The target is a DUF6968 domain-containing protein from Undibacterium.

Target sequence: MQAVIASSSWNAIAKDGDTFSMQLEIGLPYQVQGAEFEEWACPVSLTPLFGRLADIHGSDAVQALALAMGLARNLLQQFLQDGGRLLADDGSELTIDAILPCVADH

Starting minibinder sequence: SPKYETEEELLEELRKFLTEEELRDIRENPDISSSELYKIAKKKGIEGDDAAMFIYLVIELLR

Structure prediction before any mutation:
């Protein structure tokens, strides 16, 4: 991923006990060229859970970014639901809200 | 095991969004862009986080 604007990493334990380092990267949102309507895309990767880069689309830069972060949050929630664990450096368990907090209420 | 690591896992998740015919049509167009996938999501009423997941799953499937 080029133009990484944010990244985080954590220690992770899969349900089988395998331990590894997990990294989230968010790239700079960009406007899709040649689109009929205004369309933006935001690169996101979450390795090694998914080692492939995805570009998440939205109607503007903010929406594309928010949806990319939402995808990352969803994938992490699935990892936890499958029996995975995420740890801080001190060994304490992390929640999704500790990693990707949502501070805006409606 | 981590989700979405095998083609079968990706297909199972994609069936939440697509009929088998639609899935076949997408697989026959492996050069489909993220922009085109976004348009498909909008036409089907797939919005927000579901649209993001849909695009991601198709891209992973077609790699």
């Amino acid at each position: 991923m080029q133009a990484v604007i944010a990244s985080s990493s954590w220690n992770a334990i899969a349900k089988d006990g395998d331990t590894f380092s997990m990294q989230l990267e968010i790239g700079l949102p960009y406007q899709v060229q040649g689109a009929e309507f205004e369309e933006w895309a935001c690169p996101v990767s979450l390795t090694p859970l998914f080692g492939r880069l995805a570009d998440i689309h939205g109607s503007d830069a903010v929406q594309a970014l928010a949806l990319a972060m939402g995808l990352a949050r969803n994938l992490l929630q699935q990892f936890l639901q499958d029996g995975g664990r995420l740890l801080a450096d001190d060994g304490s368990e992390l929640t999704i809200d500790a990693i990707l907090p949502c501070v805006a209420d409606h | 095991s981590p989700k979405y690591e095998t083609e079968e896992e990706l297909l199972e998740e994609l069936r939440k969004f697509l009929t088998e015919e639609e899935l076949r049509d997408i697989r026959e167009n492996p050069d489909i862009s993220s922009s085109e996938l976004y348009k498909i999501a909008k036409k089907k009423g797939i919005e927000g986080d579901d649209a993001a997941m849909f695009i991601y799953l198709v891209i992973e499937l077609l790699r």

All structures and binding effects described here are inferred by computation, not observed in experiments.

## Mutant 1

What do S35D and Y38K do to the starting binder?

Predicted binding is much weaker, and the mutant has no reliable pose. Originally, S35 hydrogen-bonds to target E39, while Y38 rests against target E39 and H57. Aspartate may repel E39, and lysine lacks tyrosine's flat packing surface.

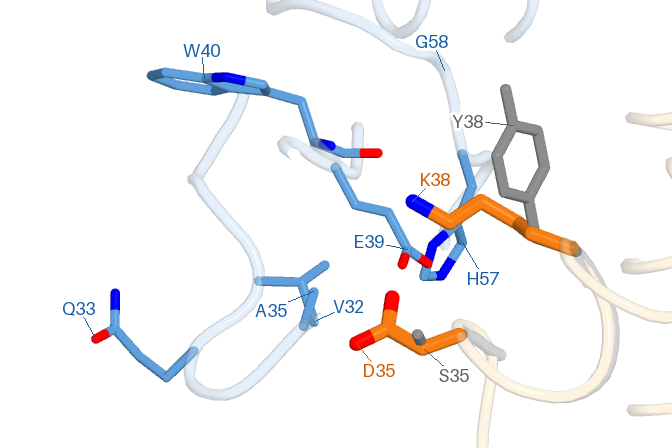
S35D and Y38K near target E39 and H57, with old side chains in gray, new ones in orange and target residues in blue. Only one of the repeated predictions is pictured each time, with dashes for its possible hydrogen bonds; the text follows the consensus of the predictions, so the two can differ.

## Mutant 2

How does the binder respond to S1N and L61R?

It underperforms badly in silico, with no dependable placement on the target. Neither original residue makes steady target contact, so contacts offer no explanation. Arginine might disturb the binder's own packing around helix 4.

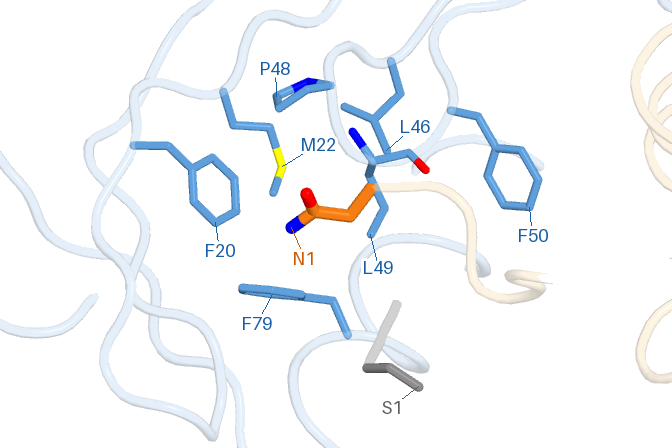
S1N near target L49, F50 and F79.

## Mutant 3

What follows from A52D and L61Q, both in helix 4?

The pair is computed to be highly unfavorable, leaving the pose uncertain. A52 sits against target I56 and L67, a hydrophobic spot where burying a charge is probably costly. L61Q may also contribute.

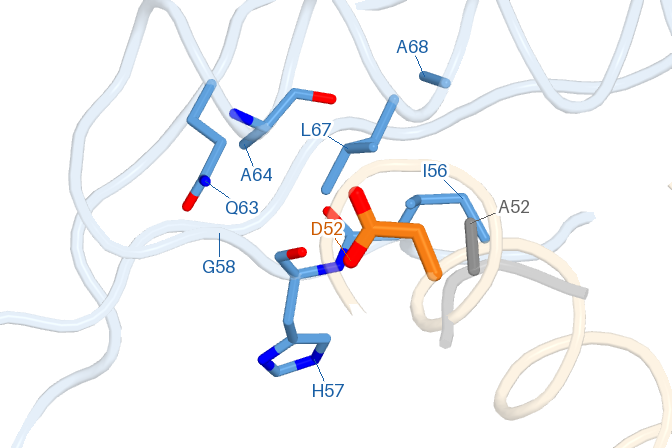
A52D near target I56 and L67.

## Mutant 4

How do Y4F and I59Q affect the design?

Predicted binding is much stronger, making this the best design so far. Y4, in the N-terminal loop, only grazes target F50, L75 and Q78, whereas F4 packs against Q78. In helix 4, I59 brushes target L53 and D55, while Q59 settles against A54. Binder R63 also gains a hydrogen bond to the backbone of target R52. Glutamine may suit this partly polar edge, but the credit cannot be divided.

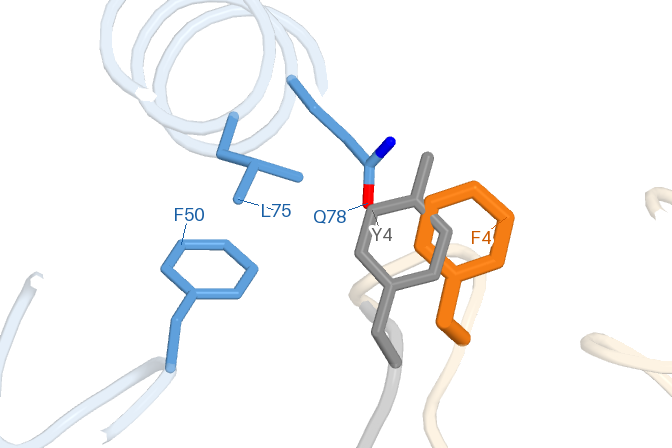
Y4F near target F50, L75 and Q78.

## Mutant 5

With Y4F and I59Q in place, what do S1M and A51Y do?

The mutant underperforms in silico and is dropped. M1 only skims target Q78. Unlike A51, which has no steady contact, Y51 meets target I56, H57 and L67 and hydrogen-bonds to the H57 backbone. Binder I55, Y56 and Q59 gain contacts too, but M53 leaves target L71 and R63 loses its hydrogen bond. Added contacts alone do not ensure a better prediction.

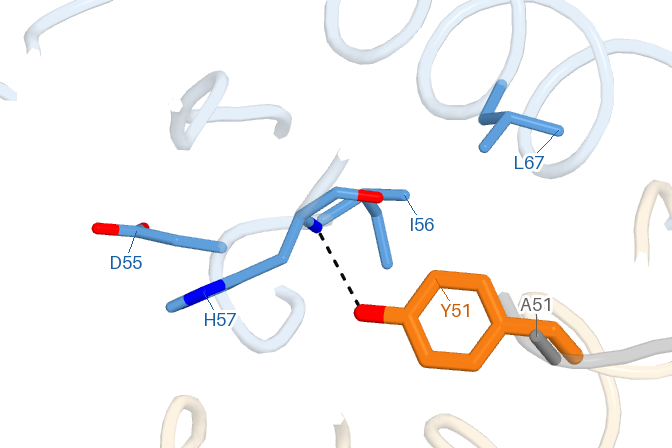
A51Y near target I56, H57 and L67.

## Mutant 6

What is the effect of Y38K with A52Y?

It is computed to be very unfavorable, and no convincing pose emerges. Lysine removes the ring lying against target E39, H57 and G58, while tyrosine may be too bulky where A52 meets target I56.

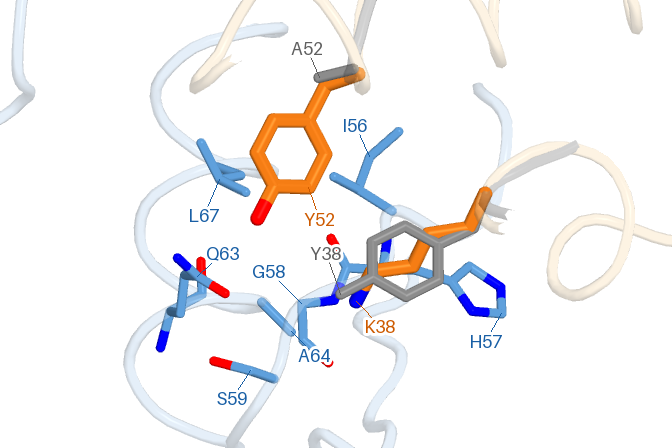
A52Y and Y38K near target I56, H57, G58 and L67.

## Mutant 7

What happens with D49L and Q59N in helix 4?

Predicted binding is essentially unchanged, and neither is kept. D49 lightly touches target L67, G70 and N74; leucine fits against L67 and G70. Binder K3 also gains contact with target Q78. However, the shorter N59 scarcely reaches target A54, and binder R63 loses its hydrogen bond. Gains and losses may cancel.

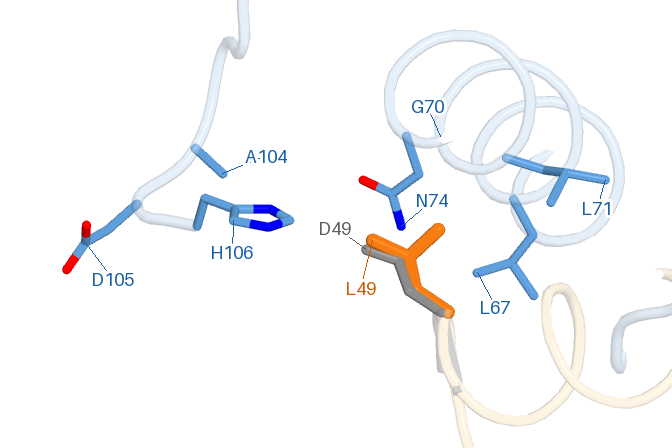
D49L near target L67, G70 and N74.

## Mutant 8

How does the design fare with F4L and I55L?

It performs about equally in silico, so the best design so far stands. L4 retains contact with target Q78 and adds F50. L55 leans on target H57, where I55 only grazes A54 and D55. Leucine appears tolerable at both sites, though the added contacts bring no clear benefit.

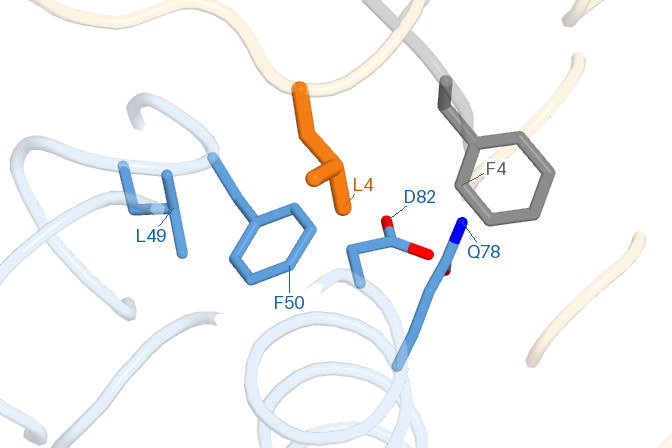
F4L near target F50 and Q78.

## Mutant 9

What comes of F4H and Y56K?

Predicted binding is far weaker, with no trustworthy pose. F4 rests on target Q78, and Y56 in helix 4 covers target L53, L71 and L75. Lysine would bring a charge into that leucine patch, a plausible cause, although the more polar H4 may matter too.

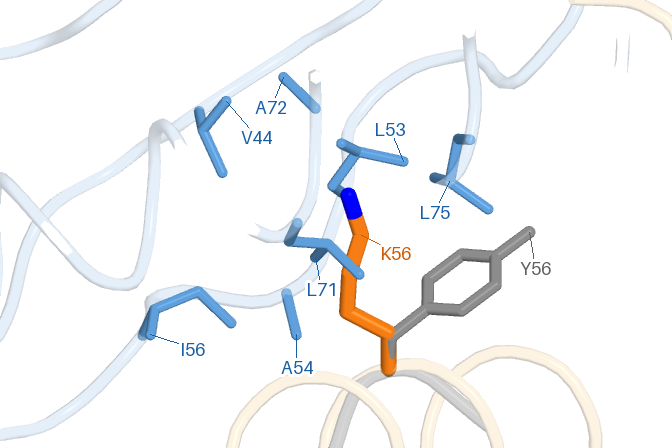
Y56K near target L53, L71 and L75.

## Mutant 10

How do Y38R and Y56F compare with the two tyrosines?

They underperform by a wide margin in silico, and the binder shifts. R38 hydrogen-bonds to target Q63 instead of covering E39, H57 and G58. F56 keeps target L71 but trades L53 and L75 for F50 and A54. Binder S35 loses its bond to target E39, and A52 leaves target I56. One or both tyrosines probably help position the binder.

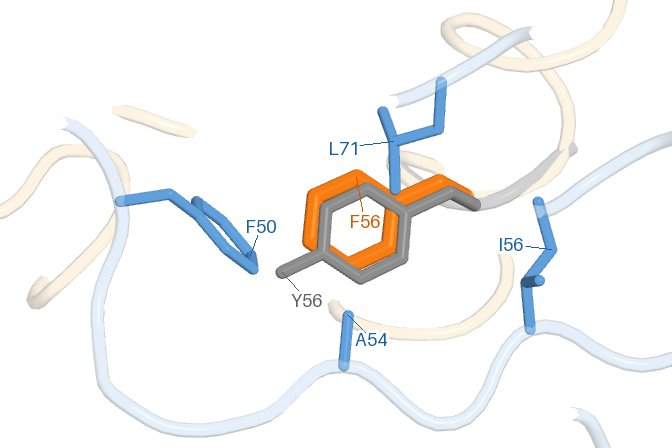
Y56F near target F50, A54 and L71.

## Mutant 11

What do P2H and I55F bring?

They are computed to be strongly unfavorable, and the binder's placement becomes unreliable. P2 has no steady target contact, and I55 only brushes target A54 and D55, so lost contacts explain little. Phenylalanine might crowd the target, or removing proline might loosen the binder's loop.

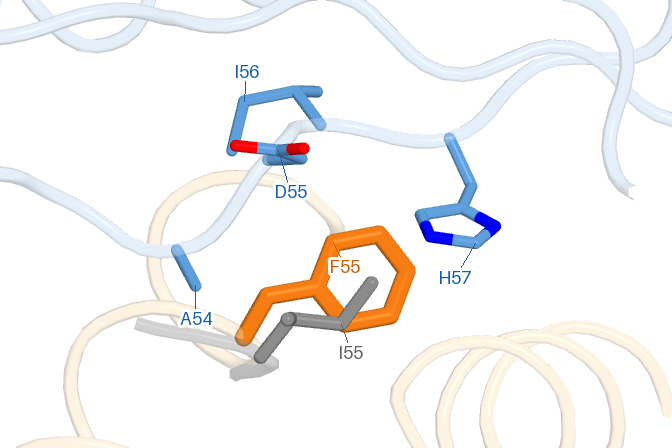
I55F near target A54, D55, I56 and H57.

## Mutant 12

What results from F4Q and D49A?

Predicted binding is much weaker. Q4 lies against target F50 instead of Q78, and A49 only just reaches target L67. Binder S35 and R63 lose their hydrogen bonds to the target, while P2 and Y56 gain packing. Position 4 may need more hydrophobic surface than glutamine offers, but D49A could share responsibility.

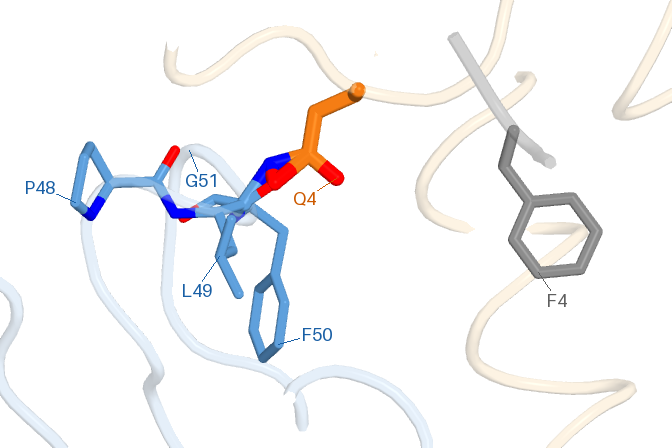
F4Q near target L49 and F50.

## Mutant 13

What happens when A51Y is paired with I55V?

The mutant outperforms in silico and becomes the best design so far. Y51 again reaches target I56, H57 and L67 and bonds to the H57 backbone. V55 exchanges isoleucine's glancing contacts for packing against target I56, and binder Y56 adds target F50. Binder S35 and R63 lose hydrogen bonds, and M53 leaves target L71.

Mutant 5 also carries Y51, so the difference lies in adding I55V, omitting S1M, or both. The smaller valine may leave room for the tyrosine one helical turn away.

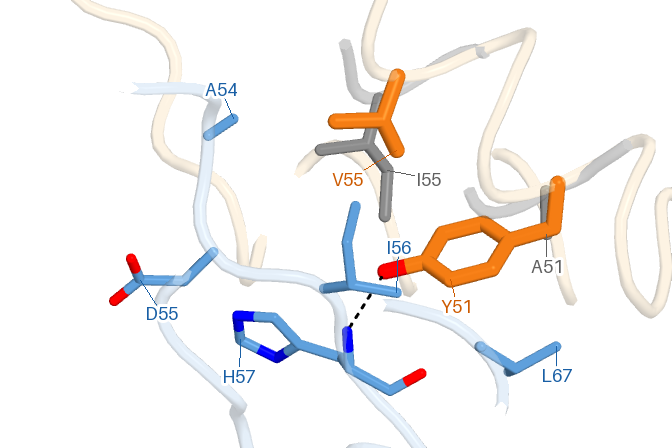
A51Y and I55V near target I56, H57 and L67.

## Mutant 14

With A51Y and I55V carried forward, what do Y38V and V55R do?

The combination is computed to be very unfavorable and yields no credible pose. Valine probably cannot span target E39, H57 and G58 as Y38 does. Long, charged arginine also seems ill suited to the spot where V55 meets target I56.

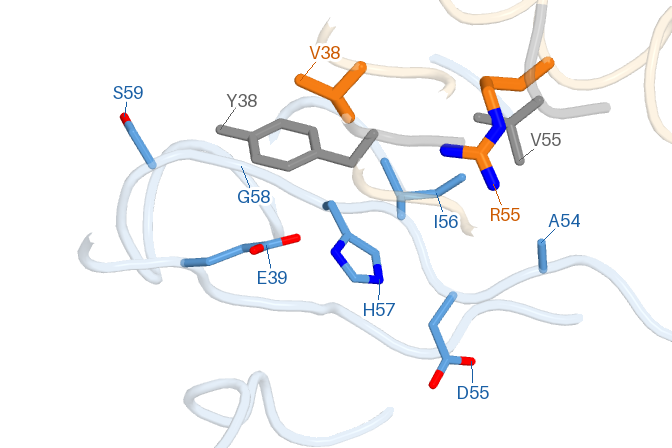
Y38V and V55R near target E39, I56, H57 and G58.

## Mutant 15

What is the outcome of K3F and Y56S?

Predicted binding is far weaker. K3 only skims target L75 and Q78, whereas F3 spreads over target L49, F50, L75, Q78 and F79. But S56 retains only L71 of the target patch that Y56 covers, giving up F50, L53 and L75. The new ring in the loop apparently cannot make up for the one removed from helix 4.

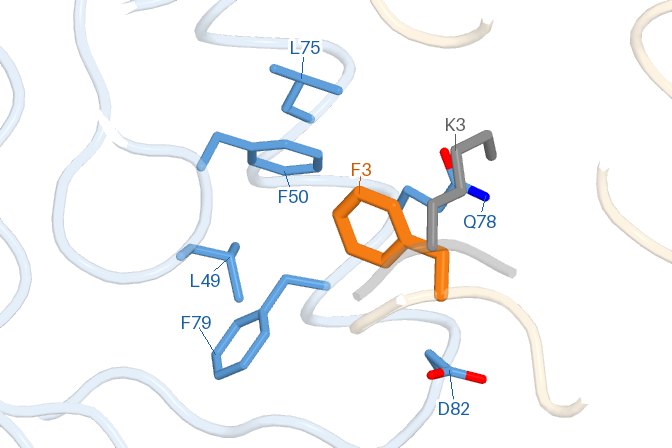
K3F near target L49, F50, L75, Q78 and F79.

## Mutant 16

How do F4Y and E5K in the N-terminal loop fare?

Predicted binding is stronger, and both are kept. F4 has no steady target contact in the preceding best design. Y4 nestles against target L49, F50 and F79, which displaces or replaces binder P2 at L49 and F50, and it hydrogen-bonds to target D82. E5's salt bridge with target K15 gives way to a hydrogen bond from K5 to target Q78. Since Y4 makes only light contact in the starting design, its fit probably depends on the surrounding residues.

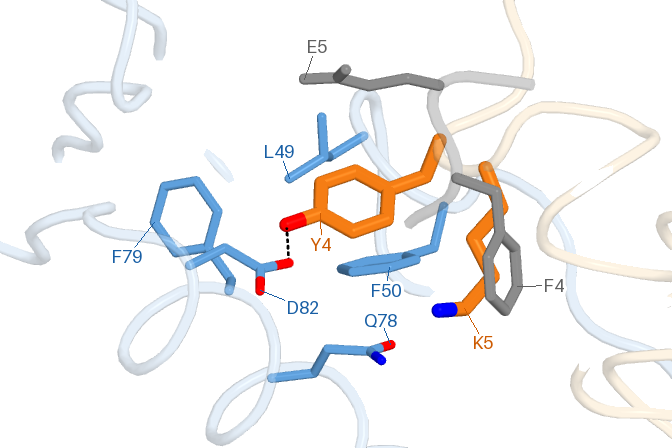
F4Y and E5K near target L49, F50, Q78, F79 and D82.

## Mutant 17

What do K5E and E22D do to the best design so far?

They underperform in silico and are dropped. Position 22, in helix 2, has no steady target contact with either residue. E5 loses lysine's bond to target Q78, and binder Y4 no longer packs against target L49, F50 and F79. This suggests that K5 helps seat Y4, though E22D is not ruled out as a cause.

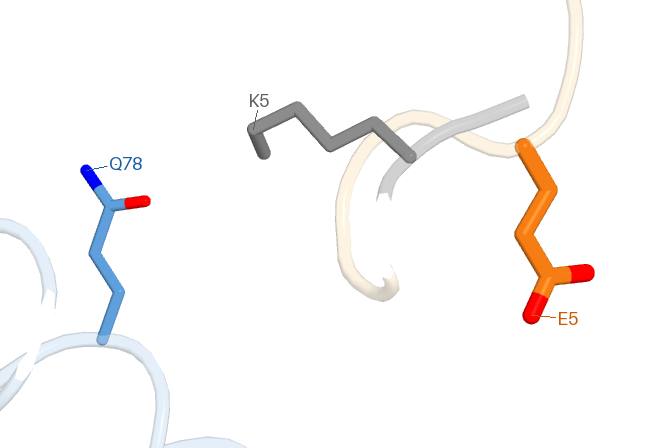
K5E near target Q78.

## The resulting design

Mutant 16 is the overall best, with a confidently modelled interface and much stronger predicted binding than the starting binder. Its net replacements are E5K, A51Y, I55V and I59Q.

Final sequence: SPKYKTEEELLEELRKFLTEEELRDIRENPDISSSELYKIAKKKGIEGDDYAMFVYLVQELLR

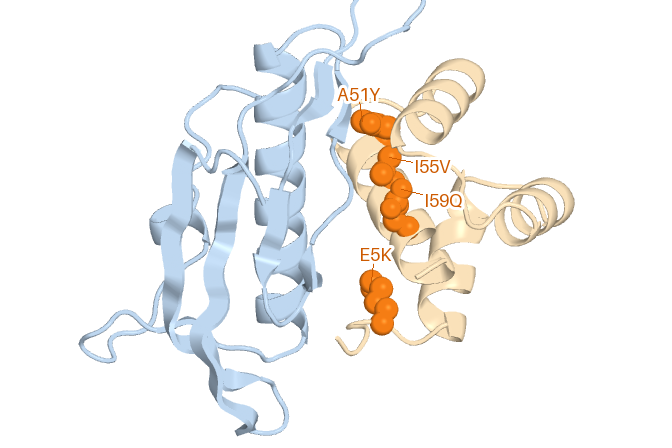
The final complex, with the target pale blue, the binder pale orange and side chains that differ from the start as orange spheres.

## What the target wants

The predictions favor a largely hydrophobic face on binder helix 4. Y56 covers target F50, L53, L71 and L75, with M53 also against L75. Y51 packs against target I56, H57 and L67 and bonds to the H57 backbone, faring best alongside the compact A52 and V55, which both meet I56. Polar Q59 sits against target A54.

On helix 3, they favor keeping aromatic Y38 across target E39, H57 and G58, with the small, polar S34 bonding to H57. In the N-terminal loop, they favor Y4 paired with K5: the ring meets target L49, F50 and F79, its hydroxyl can reach D82, and the lysine bonds to Q78.

The predictions argue against replacing Y38 or Y56, putting charge or bulk at position 52, using phenylalanine or arginine at 55, using histidine or glutamine at 4, and making L61 polar. Because every mutant carries a pair of replacements, these preferences are inferences from combinations rather than isolated effects.